Scientist: How does a nanobody grip a site that mixes greasy side chains with charged ones, spread over helices and a loop? The target is a DUF2018 domain-containing protein from Campylobacter, possibly just one domain of it.

Target sequence: MDIFESSPRQKFFDIIFNANQNIVETEIENLLIEFVHLKKTLKDKELTISNLDNEAIQDELNDIFIQLSSNILSNSE

Starting nanobody: QVQLQESGGGLVQSGGSLRLSCAASRNTSSIFVMGWYRQAPGNQRELVASILYGVITDYVDSVKGRFTISRDIAENTVYLQMNSLNPEDTAVYYCKGAEPGKNGNIHYWGKGTQVTVSS

Modelled complex:
């Protein structure tokens, strides 16, 4: 498989299903904790969430897939 | 769009060392994989080394133990340290990167830098 054709989404899920469970759980819980903080901050400031178009969502998701994959792989060394 | 620019090529004696650099024209955090290819006259371009997510390195067998790829994401640069060079390493070396796009990955190539290893 050509490594330059790999999909960040597909690679992220391959990593999730094959990496050490404790490392994956820690990384996912860190993300969820950050989400909780963001939700509380938005609620406290009485802010609402803006809509993003599908293209913008996919760009942001790819960045997150890349970041989480890198974190998991770095901790699995 | 990203422009990749190689530097560090040149003429070196067998047994010598060179360090190739590939600088990108903008922040490369979305470029999840980078690598070095080389092409000698009459041959197809071959992948020499790659670095995935800044972590996972891989090398073609003929350079293992002699070449090291590394990436400095803060400086938007990837390096290839080439030690114990021999004449069979003579080639034009190309930097490559890929990032996600709307319809699959977008690929970026440098213009290449000549490496010549004399006997």
């Amino acid at each position: 498989m050509d490594i330059f054709e790999s999909s960040p989404r597909q690679k992220f899920f391959d990593i999730i299903f094959n990496a050490n469970q404790n490392i994956v759980e820690t990384e996912i819980e860190n993300l969820l904790i950050e989400f909780v903080h963001l939700k509380k901050t938005l609620k406290d400031k009485e802010l609402t969430i803006s809509n993003l178009d599908n293209e913008a969502i996919q760009d942001e998701l790819n960045d997150i897939f890349i970041q989480l994959s890198s974190n998991i792989l770095s901790n699995s060394e | 769009q990203v422009q990749l620019q190689e530097s560090g090529g040149g003429l070196v004696q067998s047994g010598g060392s060179l360090r190739l650099s590939c600088a990108a024209s903008r922040n490369t955090s979305s470029i999840f994989v980078m690598g070095w290819y080389r092409q000698a006259p009459g041959n197809q371009r071959e992948l020499v080394a790659s670095i995935l997510y800044g972590v996972i390195t891989d090398y073609v067998d003929s350079v293992k133990g002699r070449f090291t790829i590394s990436r400095d994401i803060a400086e938007n640069t990837v390096y290839l340290q080439m030690n114990s060079l021999n004449p069979e390493d003579t080639a034009v070396y190309y930097c490559k990167g890929a990032e996600p796009g709307k319809n699959g990955n977008i690929h970026y190539w440098g213009k290449g830098t000549q490496v010549t290893v004399s006997s």

Colleague: It has to cover the nonpolar surface without stranding charges away from water. The structures and binding effects here are a model's predictions, plausible but unmeasured. Numbering runs sequentially along each chain, with no antibody scheme. Each design is compared with its parent, the best one so far.

Scientist: Take G to D at position 35, in CDR1. The glycine only grazes target F4.

Colleague: That is predicted to destabilize the complex, so the parent stays. The model cannot place the variant reliably. An aspartate probably brings unwanted bulk and charge next to the ring of F4.

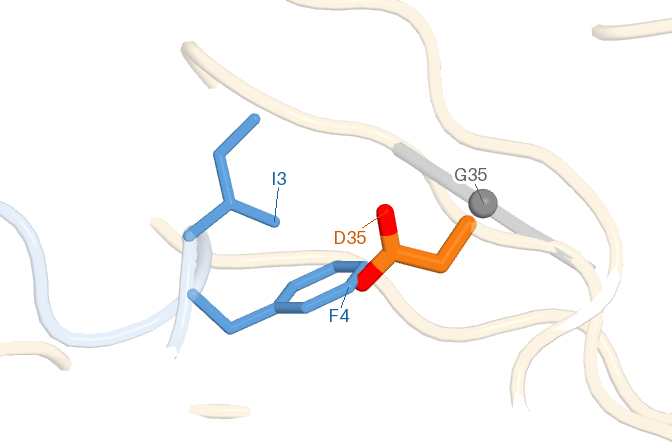
G to D at position 35, overlaid on the parent's pose near target I3 and F4, with the old side chain gray, the new one orange and target residues blue. Throughout, dashed lines are the polar contacts of just the one model drawn; the text follows the consensus of the predictions, so the two can differ.

Scientist: What about Y to F at position 53, in CDR2? The tyrosine lies against target K11, I66, S69, S70 and L73.

Colleague: A large predicted gain, and this becomes the parent. F53 keeps those neighbors, adds target I15 and forms a backbone hydrogen bond to S70, while binder P100 loses touch with target I66. Without a hydroxyl to bury, the ring likely settles better into this largely nonpolar pocket.

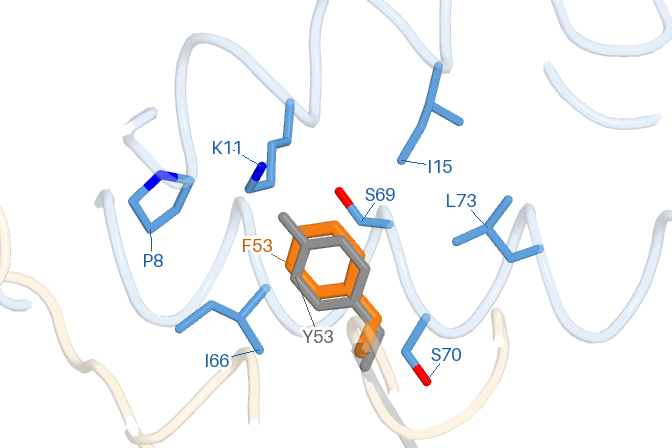
Y to F at position 53, with target K11, I15, I66, S69, S70 and L73.

Scientist: And F to W at position 53, where the phenylalanine sits among target K11, I15, I66 and L73?

Colleague: It underperforms badly in silico and is dropped. No trustworthy binding mode emerges. The double ring may be too large for the pocket.

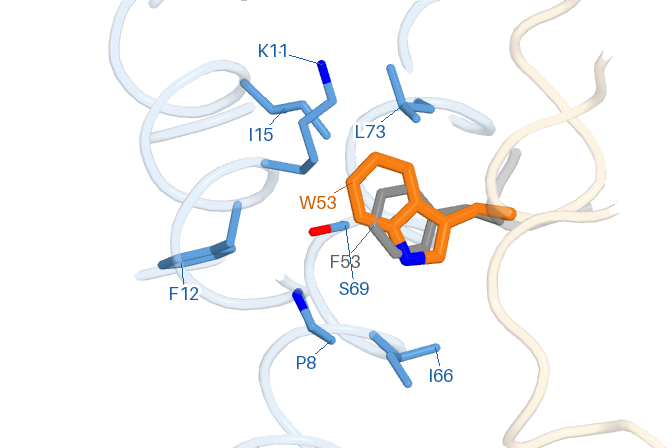
F to W at position 53, with target K11, F12, I15, I66 and L73.

Scientist: Then F to V at position 53, replacing the same ring in the same pocket?

Colleague: That is also strongly deleterious in the prediction, with no dependable pose, so F53 stays. Valine is nonpolar but probably too short to span the pocket. Shape seems to matter along with greasiness.

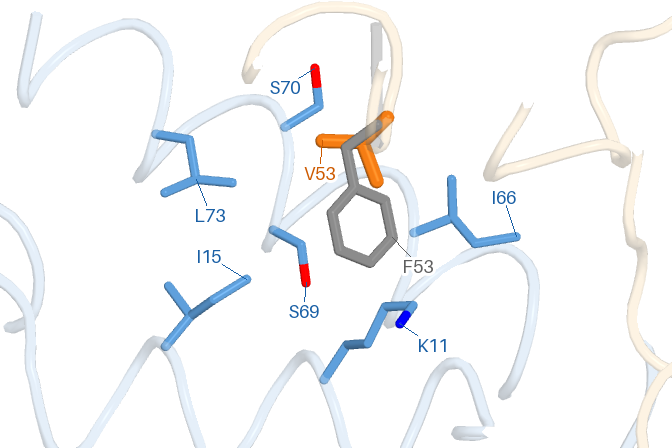
F to V at position 53, with target K11, I15, I66, S69, S70 and L73.

Scientist: Nearby in CDR2, V55 rests on target L73. What does V to G at position 55 do?

Colleague: It is expected to reduce affinity sharply, and the valine is kept. The variant's placement is uncertain. Glycine removes the side chain covering L73 and may also loosen the loop that presents F53.

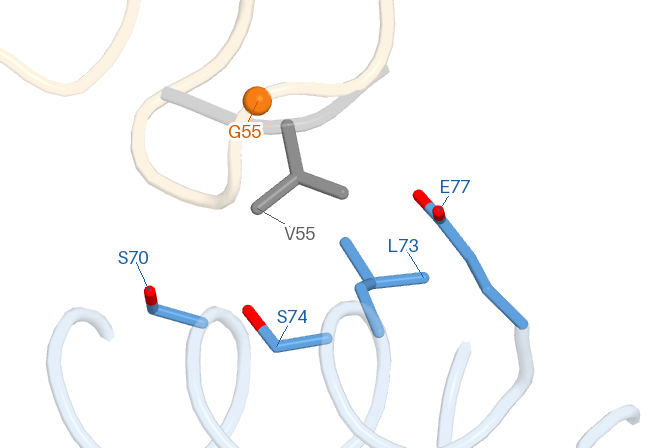
V to G at position 55, overlaid on the parent's pose, with target S70, L73, S74 and E77.

Scientist: Consider S to R at position 30, E to R at position 99 and K to R at position 102 together. S30 in CDR1 brushes target I66, and the CDR3 pair have no lasting contact in this parent.

Colleague: The combination is predicted to stabilize the complex and is carried forward. R30 forms salt bridges with target D59 and D63, R99 pairs with D59, and R102 just reaches E55 and D59. Binder F32 picks up target S6, P100 regains I66, and L52 loses I3. More positive charge plausibly suits this acidic stretch, but no single change can take the credit.

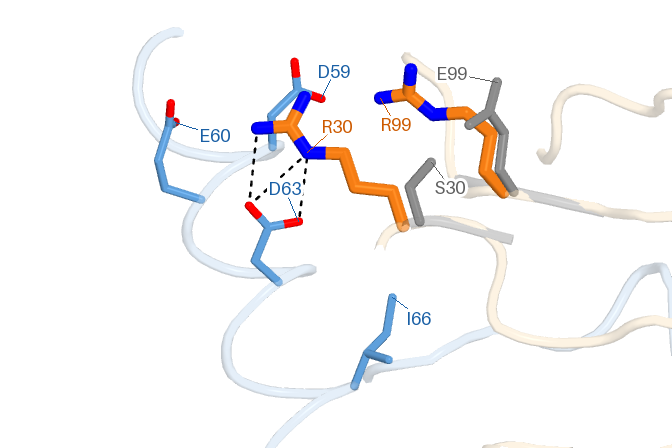
S to R at position 30 and E to R at position 99, with target D59, E60, D63 and I66.

Scientist: How about P to F at position 100? This CDR3 proline nestles against target P8, N62 and I66.

Colleague: A predicted loss, so the proline remains. F100 still meets P8 and N62 but misses I66. New contacts from binder R30 to target E60 and binder N105 to target E5 do not compensate. Proline's compact ring may fit better and help hold the loop's shape.

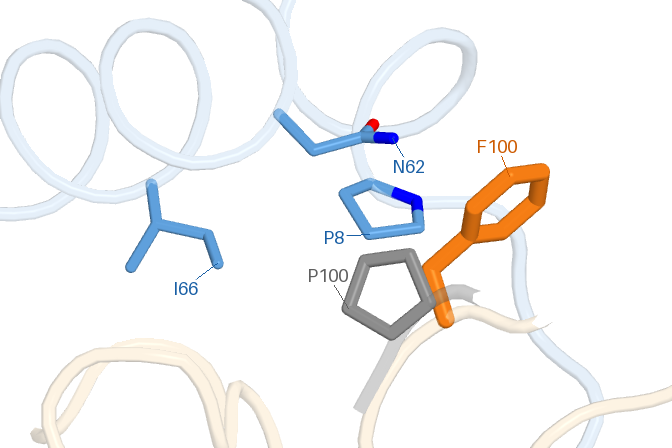
P to F at position 100, with target P8, N62 and I66.

Scientist: Suppose we combine S to G at position 29, V to N at position 55 and N to I at position 105. S29 skims target I66, V55 covers L73, and N105 in CDR3 hydrogen-bonds to the backbone of target F4 and S6.

Colleague: This design underperforms the parent in silico and is set aside. G29 makes no steady contact, N55 still lies on L73, and I105 leans on target S7. Binder H107 gains packing on F4 but loses its hydrogen bond to E5. Isoleucine's side chain cannot replace asparagine's hydrogen bonds, a plausible cost, though the changes are not separated.

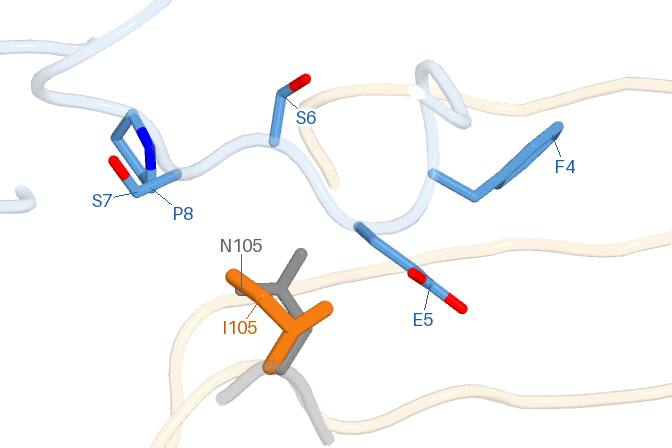
N to I at position 105, with target F4, E5, S6, S7 and P8.

Scientist: In CDR2, I56 also touches target L73. What happens with I to R at position 56?

Colleague: It is predicted to be beneficial, giving a new parent. R56 still lies on L73, presumably using its hydrocarbon stem while the charged tip stays in water. Binder F32 trades target S6 for K11, N105 adds a bond to the E5 backbone, P100 loses I66, and H107 loses its bond to E5. These contacts do not clearly explain the gain, though the target's overall negative charge may contribute.

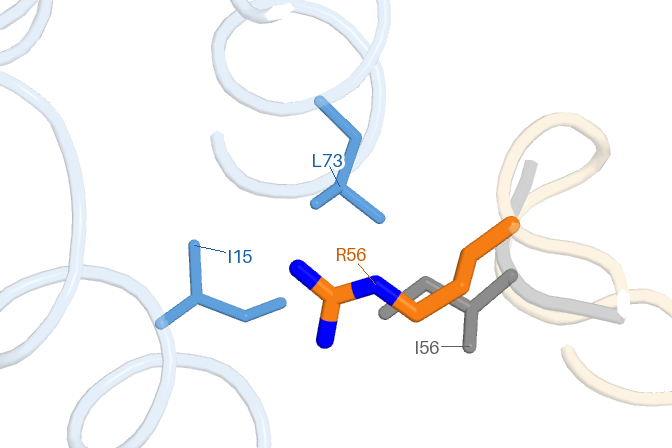
I to R at position 56, with target I15 and L73.

Scientist: And H to N at position 107, in CDR3? The histidine hydrogen-bonds to the backbone of target F4.

Colleague: That is predicted to be about neutral, and the parent is unchanged. N107 only brushes F4, while binder F32 picks up target S7. The histidine's bond appears dispensable here.

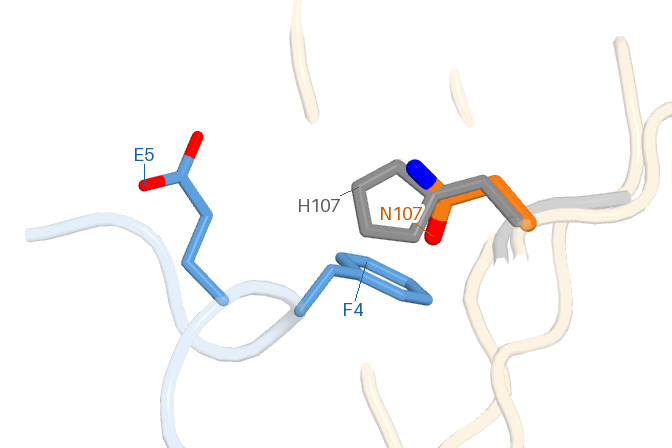
H to N at position 107, with target F4 and E5.

Scientist: What of R to Y at position 30, K to Y at position 96 and G to L at position 97? R30 lies on target D59 and pairs with D63. In CDR3, K96 presses on target F4 and G97 grazes it.

Colleague: Together they are predicted to destabilize the complex severely, and none is kept. There is no reliable pose to inspect. Losing the salt bridge could hurt, as could crowding around F4, but the blame cannot be divided.

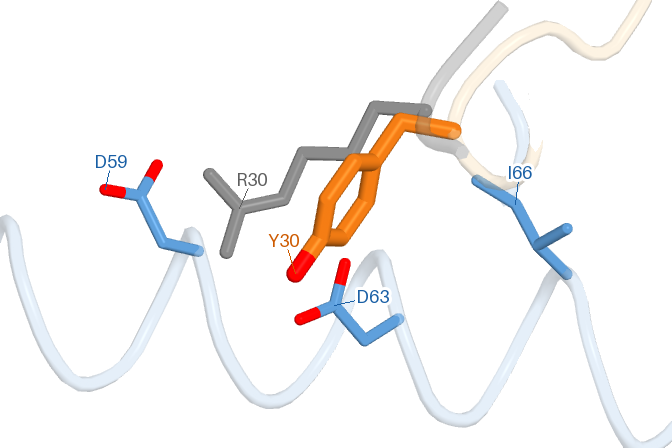
R to Y at position 30, overlaid on the parent's pose, with target D59, D63 and I66.

Scientist: L52 in CDR2 sits against target K11. How does L to F at position 52 fare?

Colleague: It is expected to reduce affinity, so the parent stands. F52 touches target I3 as well as K11, and other contacts form, including binder L47 with I3. However, binder V33 loses I3, F32 loses K11, and N105 loses its bond to the E5 backbone. The bulkier ring seems to displace its neighbors.

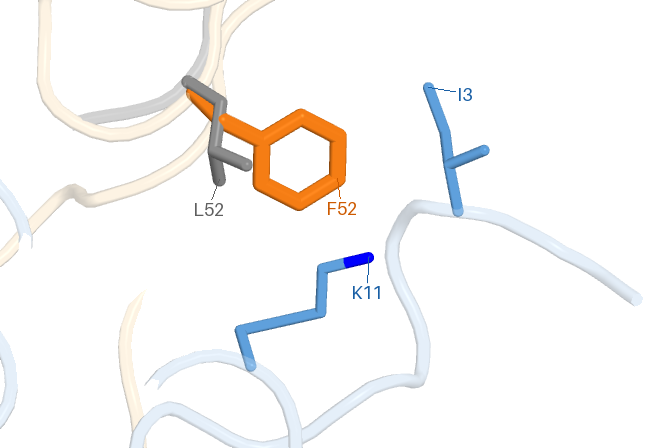
L to F at position 52, with target I3 and K11.

Scientist: Take F to L at position 32, F to L at position 53 and K to D at position 96. F32 in CDR1 contacts target P8, K11 and I66, F53 fills its pocket, and K96 lies on target F4.

Colleague: A heavy predicted loss, and the design is discarded. The model finds no convincing arrangement. Shrinking both rings probably leaves gaps, and aspartate is an unlikely partner for F4, but their separate effects are unknown.

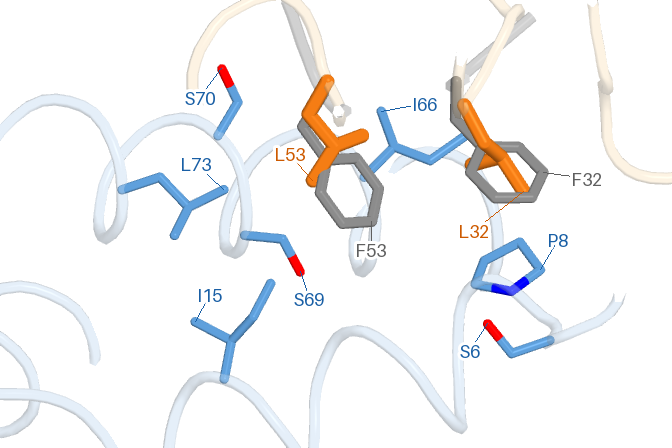
F to L at positions 32 and 53, with target P8, I15, I66, S70 and L73.

Scientist: How about F to A at position 53, N to K at position 105 and H to Y at position 107? F53 reaches target I15, I66 and L73, N105 bonds to the backbone of F4, E5 and S6, and H107 to that of F4.

Colleague: The set falls far below the parent in silico and goes no further. Its pose is unresolved. Given the valine result, emptying the pocket could be enough, though the CDR3 changes may add to the damage.

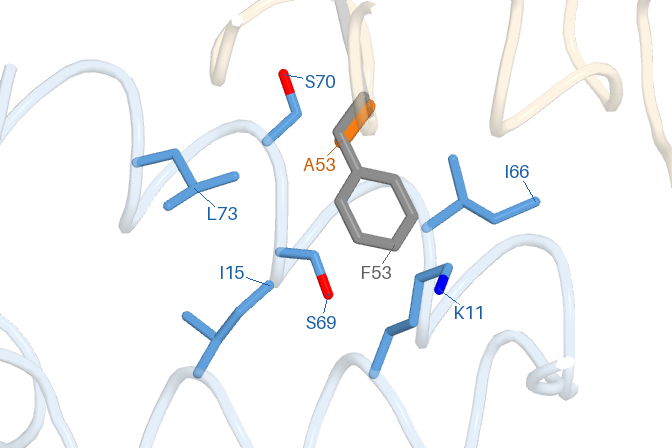
F to A at position 53, with target K11, I15, I66, S69, S70 and L73.

Scientist: What about L to Q at position 52, again replacing the leucine against target K11?

Colleague: That is expected to enhance affinity, and it becomes the parent. Q52 hydrogen-bonds to K11. Binder V33 also gains K11, F32 gains S7 and P100 recovers I66, although N105 gives up the E5 backbone. A slim polar side chain likely suits the lysine's charged tip better than leucine or phenylalanine does.

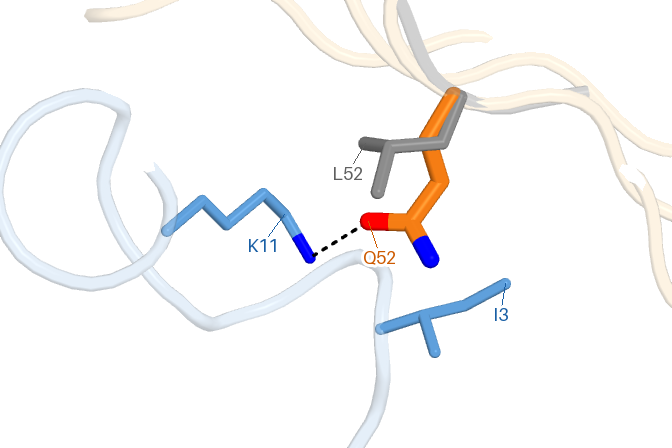
L to Q at position 52, with target I3 and K11.

Scientist: Consider F to S at position 32, G to E at position 35 and F to Y at position 53. F32 touches target S7, P8, K11 and I66, G35 is just within reach of F4, and F53 occupies its pocket.

Colleague: The prediction is strongly deleterious, so the parent holds. No pose is credible. Tyrosine at 53 and an acid at 35 were each unfavorable in earlier comparisons, and serine removes a ring, so all three may contribute.

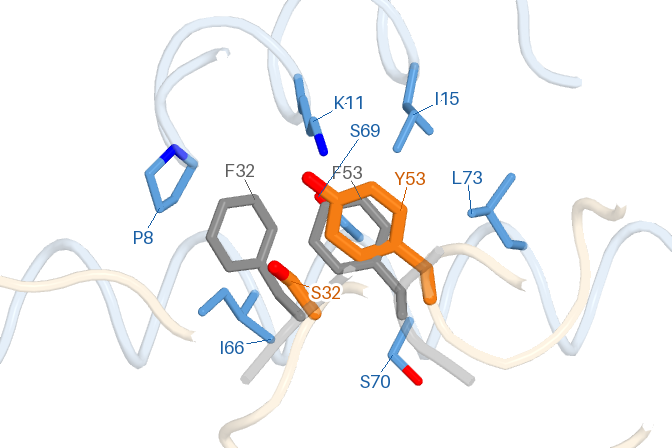
F to Y at position 53 and F to S at position 32, with target P8, K11, I15, I66 and L73.

Scientist: And R to G at position 102? In this parent, the arginine lies against target E55 and forms salt bridges with E55 and D59.

Colleague: The predicted effect is roughly neutral, and R102 is retained. Glycine makes no lasting contact, so those salt bridges seem to add little, perhaps because water competes for the charges.

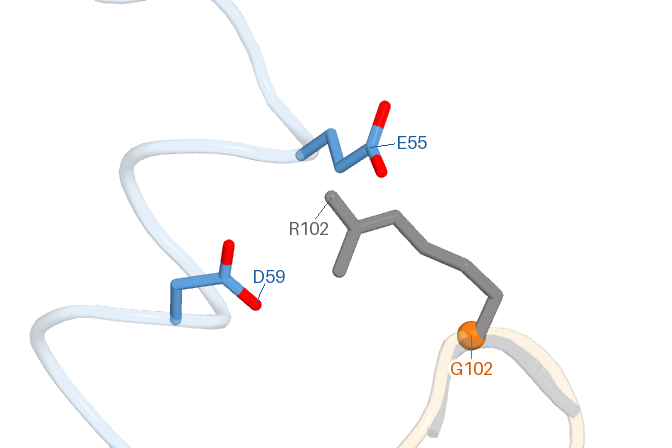
R to G at position 102, with target E55 and D59.

Scientist: Which design comes out best overall?

Colleague: The one carrying R30, Q52, F53, R56, R99 and R102. It far outperforms the start in silico, with a confidently modelled interface.

Its sequence: QVQLQESGGGLVQSGGSLRLSCAASRNTSRIFVMGWYRQAPGNQRELVASIQFGVRTDYVDSVKGRFTISRDIAENTVYLQMNSLNPEDTAVYYCKGARPGRNGNIHYWGKGTQVTVSS

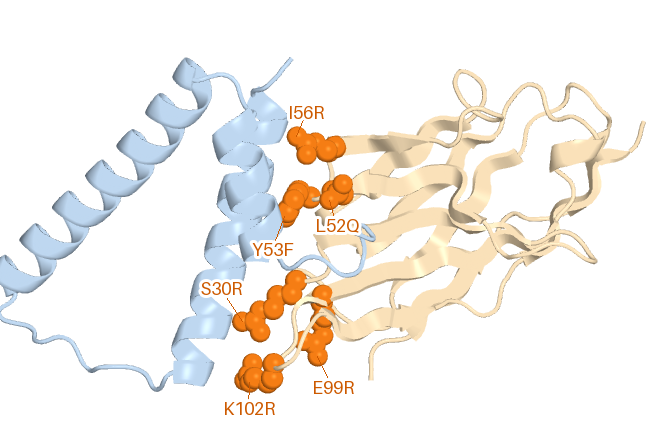
The final complex, with the target pale blue, the binder pale orange and side chains that differ from the start as orange spheres.

Scientist: So what does this target want from a binder?

Colleague: Above all, the predictions favor phenylalanine at binder position 53, in the pocket lined by target K11, I15, I66 and L73, over tyrosine, tryptophan or valine. Around it they favor glutamine at 52 to bond with K11, valine at 55 and arginine at 56 over L73, and proline at 100 against P8 and I66. F32 shares that surface, though it is never changed alone.

In the model, binder V33, Y37, K96 and A98 enclose target F4, while N105 bonds to that loop's backbone. Positive charge facing target D59 and D63 is favored as a group, with R30 keeping its salt bridge, whereas positions 102 and 107 look tolerant. The predictions argue against an acid at 35, glycine at 55 and bulky rings at 52 or 100.